Mutating a nanobody against an MGMT family protein

The target was an MGMT family protein from Thermoprotei.

Target sequence: MAEIIYALVQLIPLGFVTTYGEIAKVLGLSPRYVGKVLSTNRKPIVIPCHRVIMSNRDIGSYTINERKSRYFKRRLLELENVKFTSKGKVSKECIIKLFDVFGG

Starting nanobody, numbered sequentially along the chain: QVQLVESGGGLVRPGGSLRLSCAASGSNFIINRMGWYRQAPGKQRELVARISFFGGTNYADSVKGRFTISRDNAKNAVYLQMNSLKPEDTAVYYCNAELVTYLRREYWGQGTQVTVSS

Predicted starting complex, target first:
């Protein structure tokens, strides 16, 4: 199951993100379980779990070198040209409705 | 941001065929659904055919069996093959596209005229 979650995350193209809820809907899982699996990712960047955010468009936490850093996640998304609103949320234009693409 | 350009319309006799094309251009976009709508004089715009990212199709009852929609994701293009054309198919045909993202924005082409007349 973890490998399927990782494979799906690798389909998120540069400059875009999706949510834990979208992945969960595609795979018939809970968003909490998806978050747990992604937090154990030992190959950050190669498996781009930084491209997975919360459903309220908050970027959430990101673990690298066993340390959590919202700042690093934000900076990485900015380097990928992901756009943010003035309130620090990811812009809707960058968030993929993954279930609508695969389920629809 | 995204521009849709249609081509392939024209004048054709009943029973004839036409092929419409629509290409999307712009930057930093991914299209989920593309389709064709049409509007005849004095009528409301109606769906003709729609195709999803992975190829699922939906057709208006009036065109089933005569029209075929297809897409080329690499070219961001959608095509409508129209066979066995009838005078009631006369309309302006519009290309439509929806993005994959939560930005709920539809994009429309300028339209291309299809006229079916003897």
């Amino acid at each position: 199951m973890a490998e399927i979650i990782y494979a799906l995350v690798q389909l998120i193209p540069l400059g875009f993100v999706t949510t834990y809820g979208e992945i969960a809907k595609v795979l018939g899982l809970s968003p909490r379980y998806v978050g747990k699996v992604l937090s154990t990712n030992r190959k950050p960047i190669v498996i781009p779990c930084h491209r997975v955010i919360m459903s309220n468009r908050d970027i959430g936490s990101y673990t690298i070198n066993e340390r959590k850093s919202r700042y690093f996640k934000r900076r990485l998304l900015e380097l990928e040209n992901v756009k943010f609103t003035s309130k620090g949320k990811v812009s809707k234009e960058c968030i993929i409705k993954l279930f609508d693409v695969f389920g629809g | 941001q995204v521009q849709l350009v249609e081509s392939g319309g024209g004048l054709v006799r009943p029973g004839g065929s036409l092929r419409l094309s629509c290409a999307a251009s712009g930057s930093n976009f991914i299209i989920n659904r593309m389709g064709w709508y049409r509007q005849a004089p004095g009528k409301q715009r109606e769906l003709v055919a729609r195709i999803s990212f992975f190829g699922g199709t939906n057709y208006a009852d009036s065109v089933k069996g005569r029209f075929t929609i297809s897409r080329d994701n690499a070219k961001n293009a959608v095509y409508l093959q129209m066979n066995s054309l009838k005078p009631e198919d006369t309309a302006v045909y519009y290309c439509n596209a929806e993005l994959v993202t939560y930005l709920r924005r539809e994009y429309w082409g300028q339209g291309t005229q299809v006229t079916v007349s003897s």

Nothing was measured in a lab, so every structure and effect here is a computed prediction.

Trial 1 introduced F53Y and Y102E into the starting design, and what we saw was looser predicted binding. In CDR2, Y53 rested on target V101 just as phenylalanine had. In CDR3, E102 kept the backbone hydrogen bonds to target K92 and I95 but lost the tyrosine's hydrogen bond to E22 and its contact with I96. Binder R33 also lost its salt bridge to target D100. These losses may explain the drop, and neither mutation was kept.

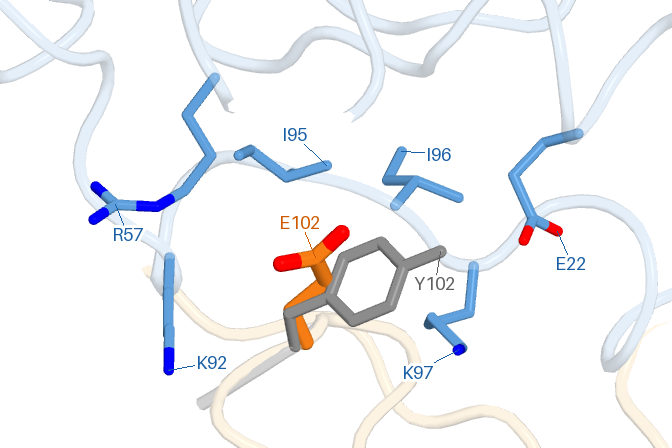
Y102E near target E22, K92 and I95 to K97, with the old side chain gray, the new one orange and target residues blue. Only one of the repeated predictions is pictured each time, with dashes for its possible hydrogen bonds; the discussion ignores those that don't recur across predictions.

In trial 2, with N32F and Y102E present, predicted binding appeared enhanced. N32 in CDR1 had hydrogen bonded to target D100 and touched V101, whereas F32 made no lasting contact, and E102 gave up the same contacts as before. The pose shifted, however: binder N28 reached target P13, and binder I30 moved from F16 onto L11 and V101. Since Y102E featured in both a loss and a gain, I would suspect this reseating of CDR1 more than any new bond. Both mutations went into the working design.

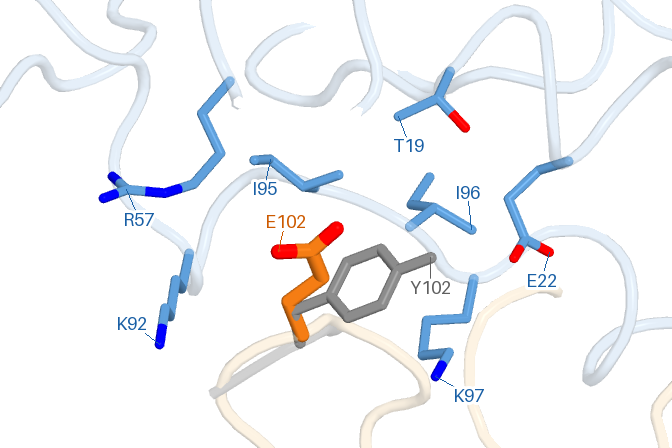
Y102E beside target T19, E22, R57, K92 and I95 to K97.

The L103P and R104E changes of trial 3 seemed to hurt predicted binding badly, leaving no reliable pose. In CDR3, L103 had made a backbone hydrogen bond to target K92, and R104 had formed a salt bridge with target D100 while lying near the like-charged K97. Proline restricts the backbone and has no amide hydrogen, and glutamate could repel D100, so either might have been responsible.

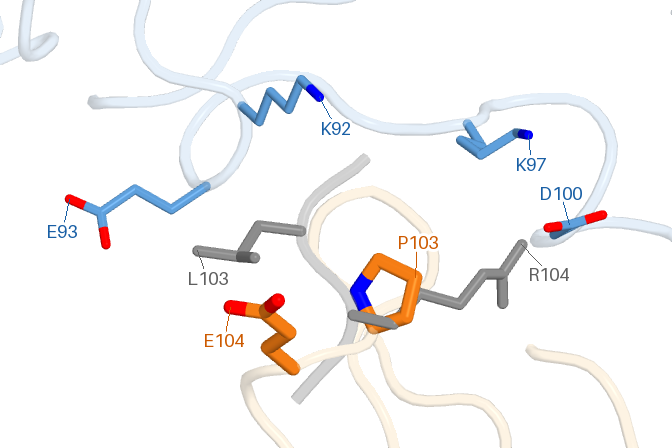
L103P and R104E laid onto the earlier pose, with target K92, E93, K97 and D100.

With F53Y and G56K in trial 4, the working design was outperformed as a predicted binder. Both sit in CDR2, where the old residues had only grazed the target. Y53 now packed against target V101 and made a backbone hydrogen bond to it, while K56 lay against target G103. The larger side chains probably seated the loop more snugly, though their shares could not be separated. Both were carried forward.

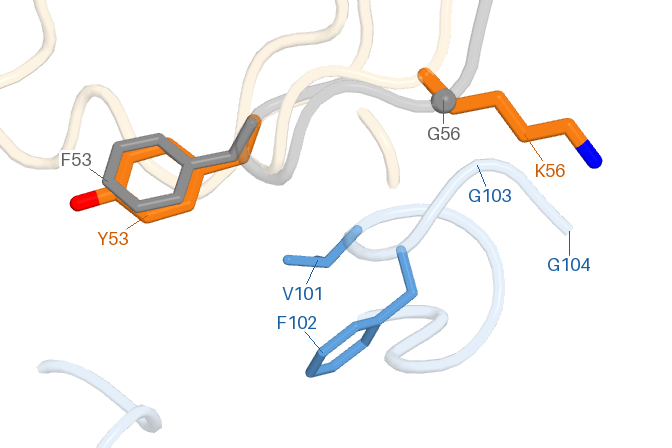
G56K and F53Y next to target V101, F102, G103 and G104.

When T101L was introduced in trial 5, predicted binding improved. This CDR3 position touched target F16, E93, I95 and I96 both before and after. Three of those are hydrophobic, so leucine plausibly filled the patch better than the smaller threonine and avoided burying a hydroxyl. L101 joined the working design.

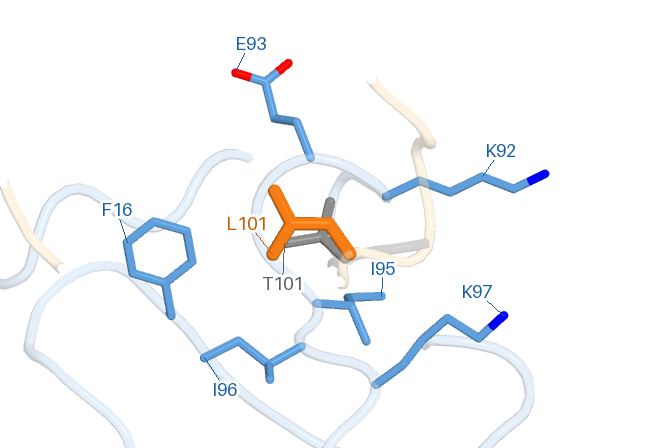
T101L among target F16, K92, E93 and I95 to K97.

Trial 6 introduced I30V and K56S, and we saw much looser predicted binding. Binder I30 had packed against target L11, P13 and V101, but valine, just one carbon smaller, held none of them steadily. S56 lost the lysine's contact with target G103 and only skimmed F102 and G104. Both shorter side chains seemed to fall short of the surface.

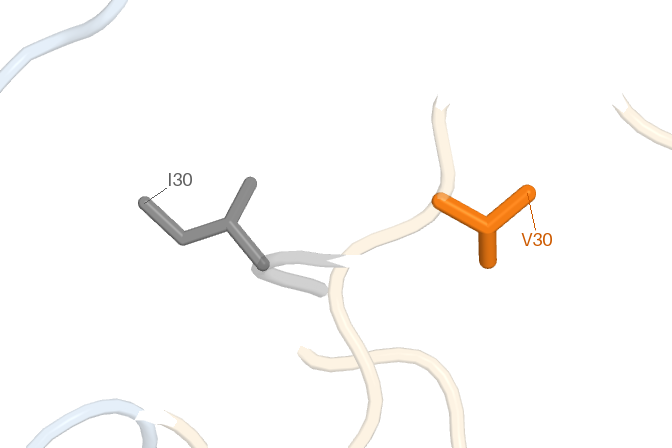
I30V with the old binder laid onto the new pose, and no target residue close enough to draw.

In the presence of I30V and K56H, in trial 7, predicted binding appeared greatly diminished. H56 preserved the contact with target G103, yet V30 again came away from the target. Its CDR1 neighbours followed, with N28 leaving target P13 and I31 leaving target F16 and I96. That made I30V the likelier culprit in both trials, although it was never tested alone.

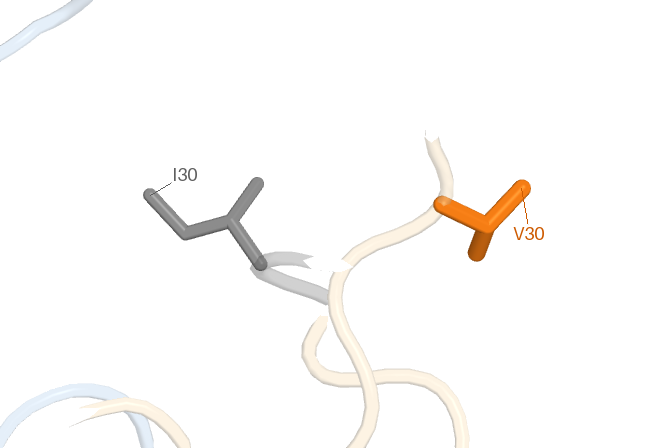
I30V, again with the old binder laid onto the new pose and no target residue in drawing range.

The N28W and F54S changes in trial 8 seemed to do great harm to predicted binding. W28 kept the CDR1 contact with target P13 and added F16. In CDR2, F54 had covered target L11, V101 and F102, whereas serine packed only against F102 and hydrogen bonded to the backbone of V101 and F102. My reading is that the new bonds could not replace an aromatic ring on a hydrophobic surface, though the bulky tryptophan may have contributed.

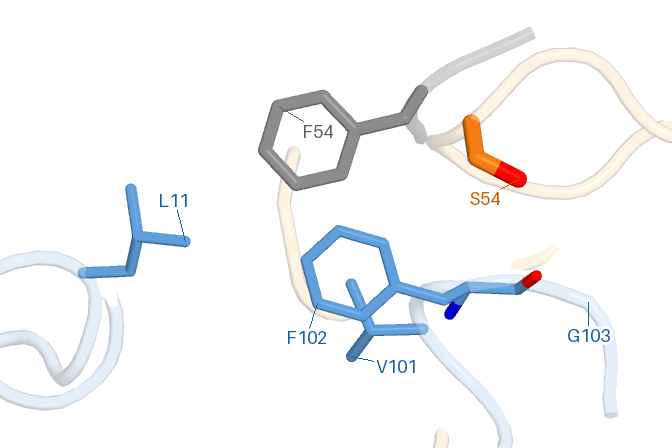
F54S facing target L11, V101, F102 and G103.

Against R33F and Y53N in trial 9, the working design remained by far the better predicted binder, and the variant had no dependable pose. R33 in CDR1 had supplied a salt bridge to target D100, which phenylalanine cannot make. Asparagine also offered much less surface than Y53 had laid against target V101. Either loss could have mattered.

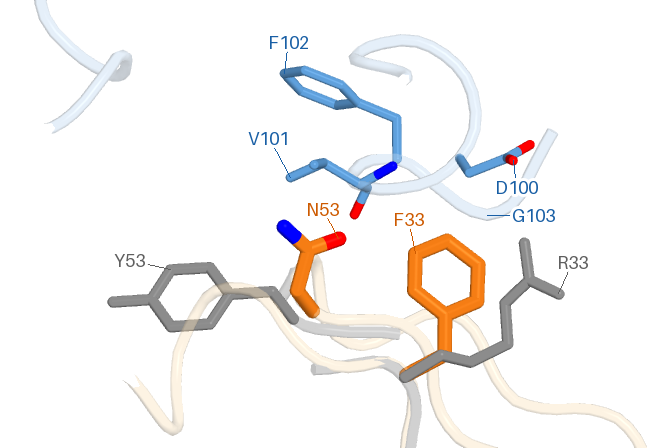
Y53N and R33F laid onto the earlier pose, with target D100, V101, F102 and G103.

When I30P went into the working design in trial 10, predicted binding declined steeply. Proline retained none of the isoleucine's contacts with target L11, P13 and V101. CDR1 rearranged, with N28 letting go, F29 taking over target F16 and I96, and I31 moving to target V101. This single mutation showed that position 30 mattered in its own right. Together with the valine results, it suggested that isoleucine's reach held the loop in place, although proline may also have distorted the backbone.

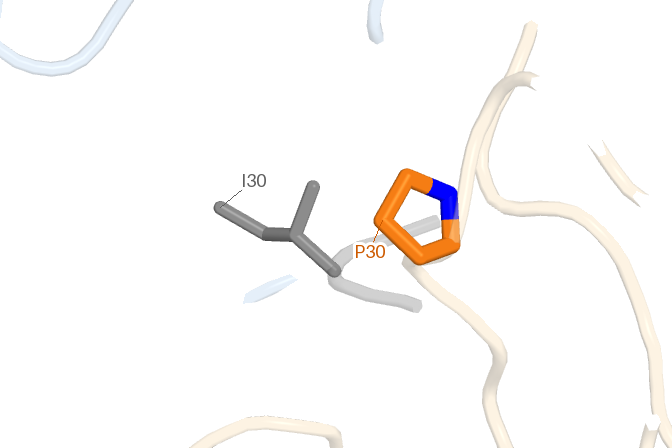
I30P with the old binder laid onto the new pose, and no target residue near enough to show.

Trial 11 introduced I31L and L103V, and we saw steady predicted binding. L31 lay against target F16 and I96 as isoleucine had. V103 kept the backbone hydrogen bond to target K92 and the packing against K92 and E93. Binder I30 slipped off target P13 without evident cost. These hydrophobic swaps appeared tolerated, but they were not kept.

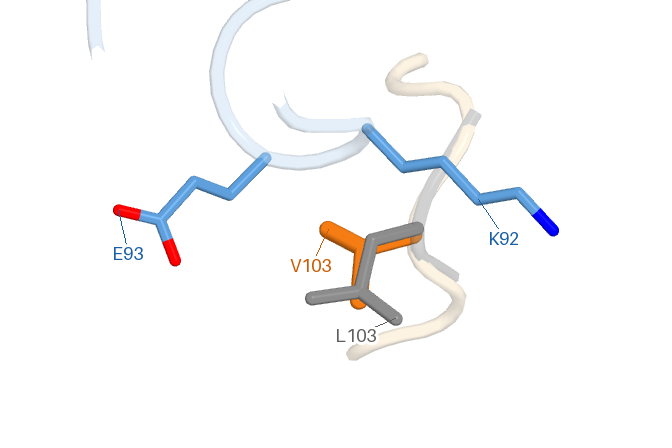
L103V alongside target K92 and E93.

With S52K and L101E present in trial 12, predicted binding appeared sharply diminished, and no trustworthy pose emerged. Glutamate would put a charge where L101 had met target F16, I95 and I96, and next to the acidic E93. That fit the earlier preference for leucine over threonine. However, S52 in CDR2 had lightly brushed target D100 to G103, and a long lysine might have crowded that stretch.

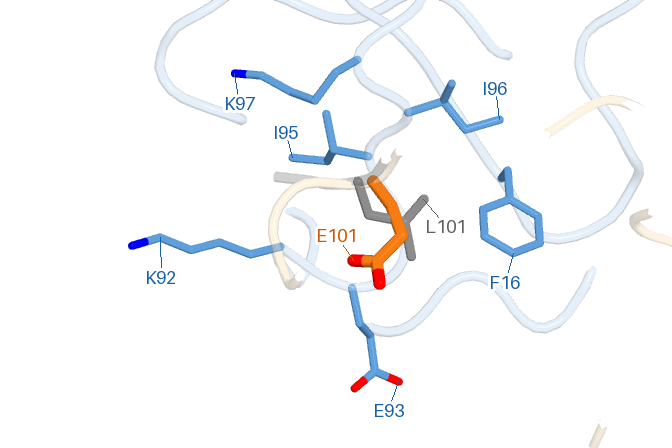
L101E with target F16, K92, E93 and I95 to K97.

The E102V change in trial 13 seemed to hurt predicted binding severely, and the pose became uncertain. E102 had lain against target K92, I95 and K97, with a backbone hydrogen bond to I95. A long side chain with an acidic tip plausibly suited the two lysines, although no salt bridge was seen. Valine is short, nonpolar and branched next to the backbone, and any of those traits could have been the problem.

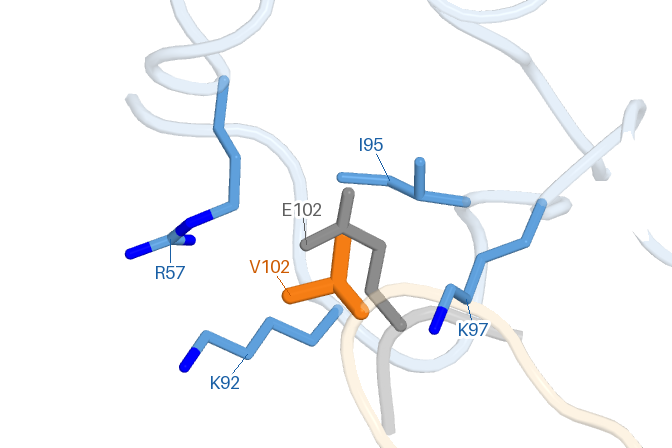
E102V laid onto the earlier pose, with target R57, K92, I95 and K97.

Set against Y53F and E102Y in trial 14, the working design was much the better predicted binder. Both mutations restored starting residues. F53 only grazed target V101, while Y102 regained its hydrogen bond to target E22 and its contact with I96, and also touched T19. Meanwhile, binder N28 lost target P13, and binder I30 lost L11 and V101. The tyrosine may have favored a pose that cost CDR1 its grip, but Y53F could have shared the blame.

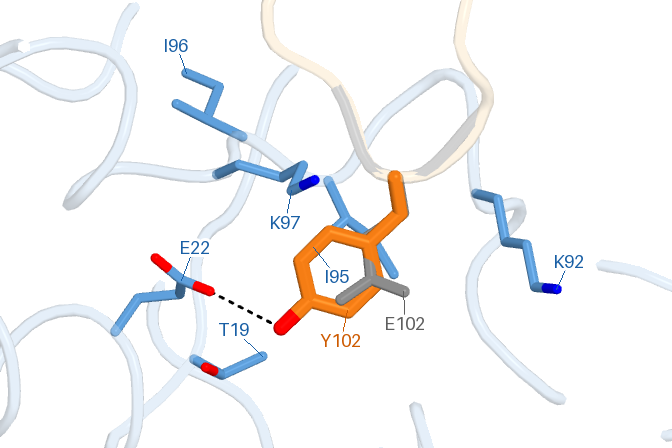
E102Y among target T19, E22, K92 and I95 to K97.

When L103S was introduced in trial 15, predicted binding held steady. Serine kept the backbone hydrogen bond to target K92 and still touched K92 and E93, although binder L101 lost contact with target I95. With leucine, valine and serine all tolerated, position 103 seemed to work mainly through its backbone, which could also explain trouble with proline. The working design kept L103.

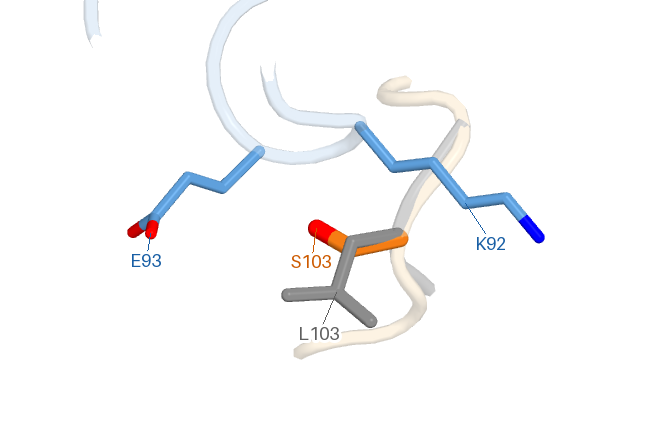
L103S next to target K92 and E93.

Trial 16 introduced E102F, and we saw far looser predicted binding, with no credible pose. Phenylalanine replaced the glutamate lying against target K92, I95 and K97 with a wholly nonpolar ring. Glutamate and tyrosine had each supported a defined pose here, whereas valine and phenylalanine had not, suggesting that this site needed a polar tip.

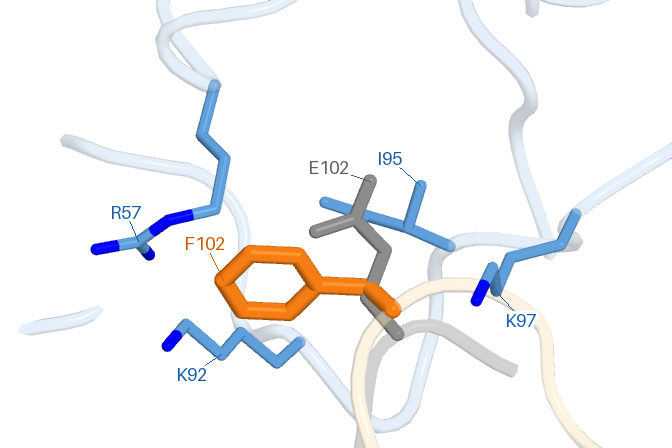
E102F laid onto the earlier pose, with target R57, K92, I95 and K97.

The best design overall was the one from trial 5, carrying N32F, F53Y, G56K, T101L and Y102E. It had a confidently modelled interface and was predicted to bind far better than the start.

Final sequence: QVQLVESGGGLVRPGGSLRLSCAASGSNFIIFRMGWYRQAPGKQRELVARISYFGKTNYADSVKGRFTISRDNAKNAVYLQMNSLKPEDTAVYYCNAELVLELRREYWGQGTQVTVSS

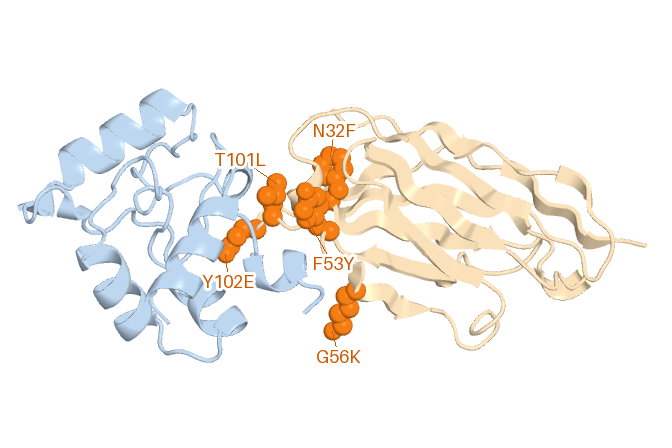
The whole final complex, with the target pale blue, the binder pale orange and side chains that differ from the start as orange spheres.

For this target, the predictions favored hydrophobic side chains with enough reach on two neighbouring patches. Binder I30 and F54 covered the one formed by target L11, P13, V101 and F102. Binder L101 and an isoleucine or leucine at 31 covered the one around target F16 and I96. CDR3 lay along target K92 to K97, held by backbone hydrogen bonds from binder positions 100, 102 and 103. Position 102 did best with glutamate, while 103 accepted small or polar residues. The favored design also had R33 paired with target D100, Y53 on V101 and K56 on G103, though none of these was tested alone.

The clearest things to avoid were proline at binder position 30 and valine or phenylalanine at 102. Paired mutations also argued against shrinking positions 30, 53 or 54, putting charge at 52 or 101, placing proline at 103, and removing the arginines at 33 or 104.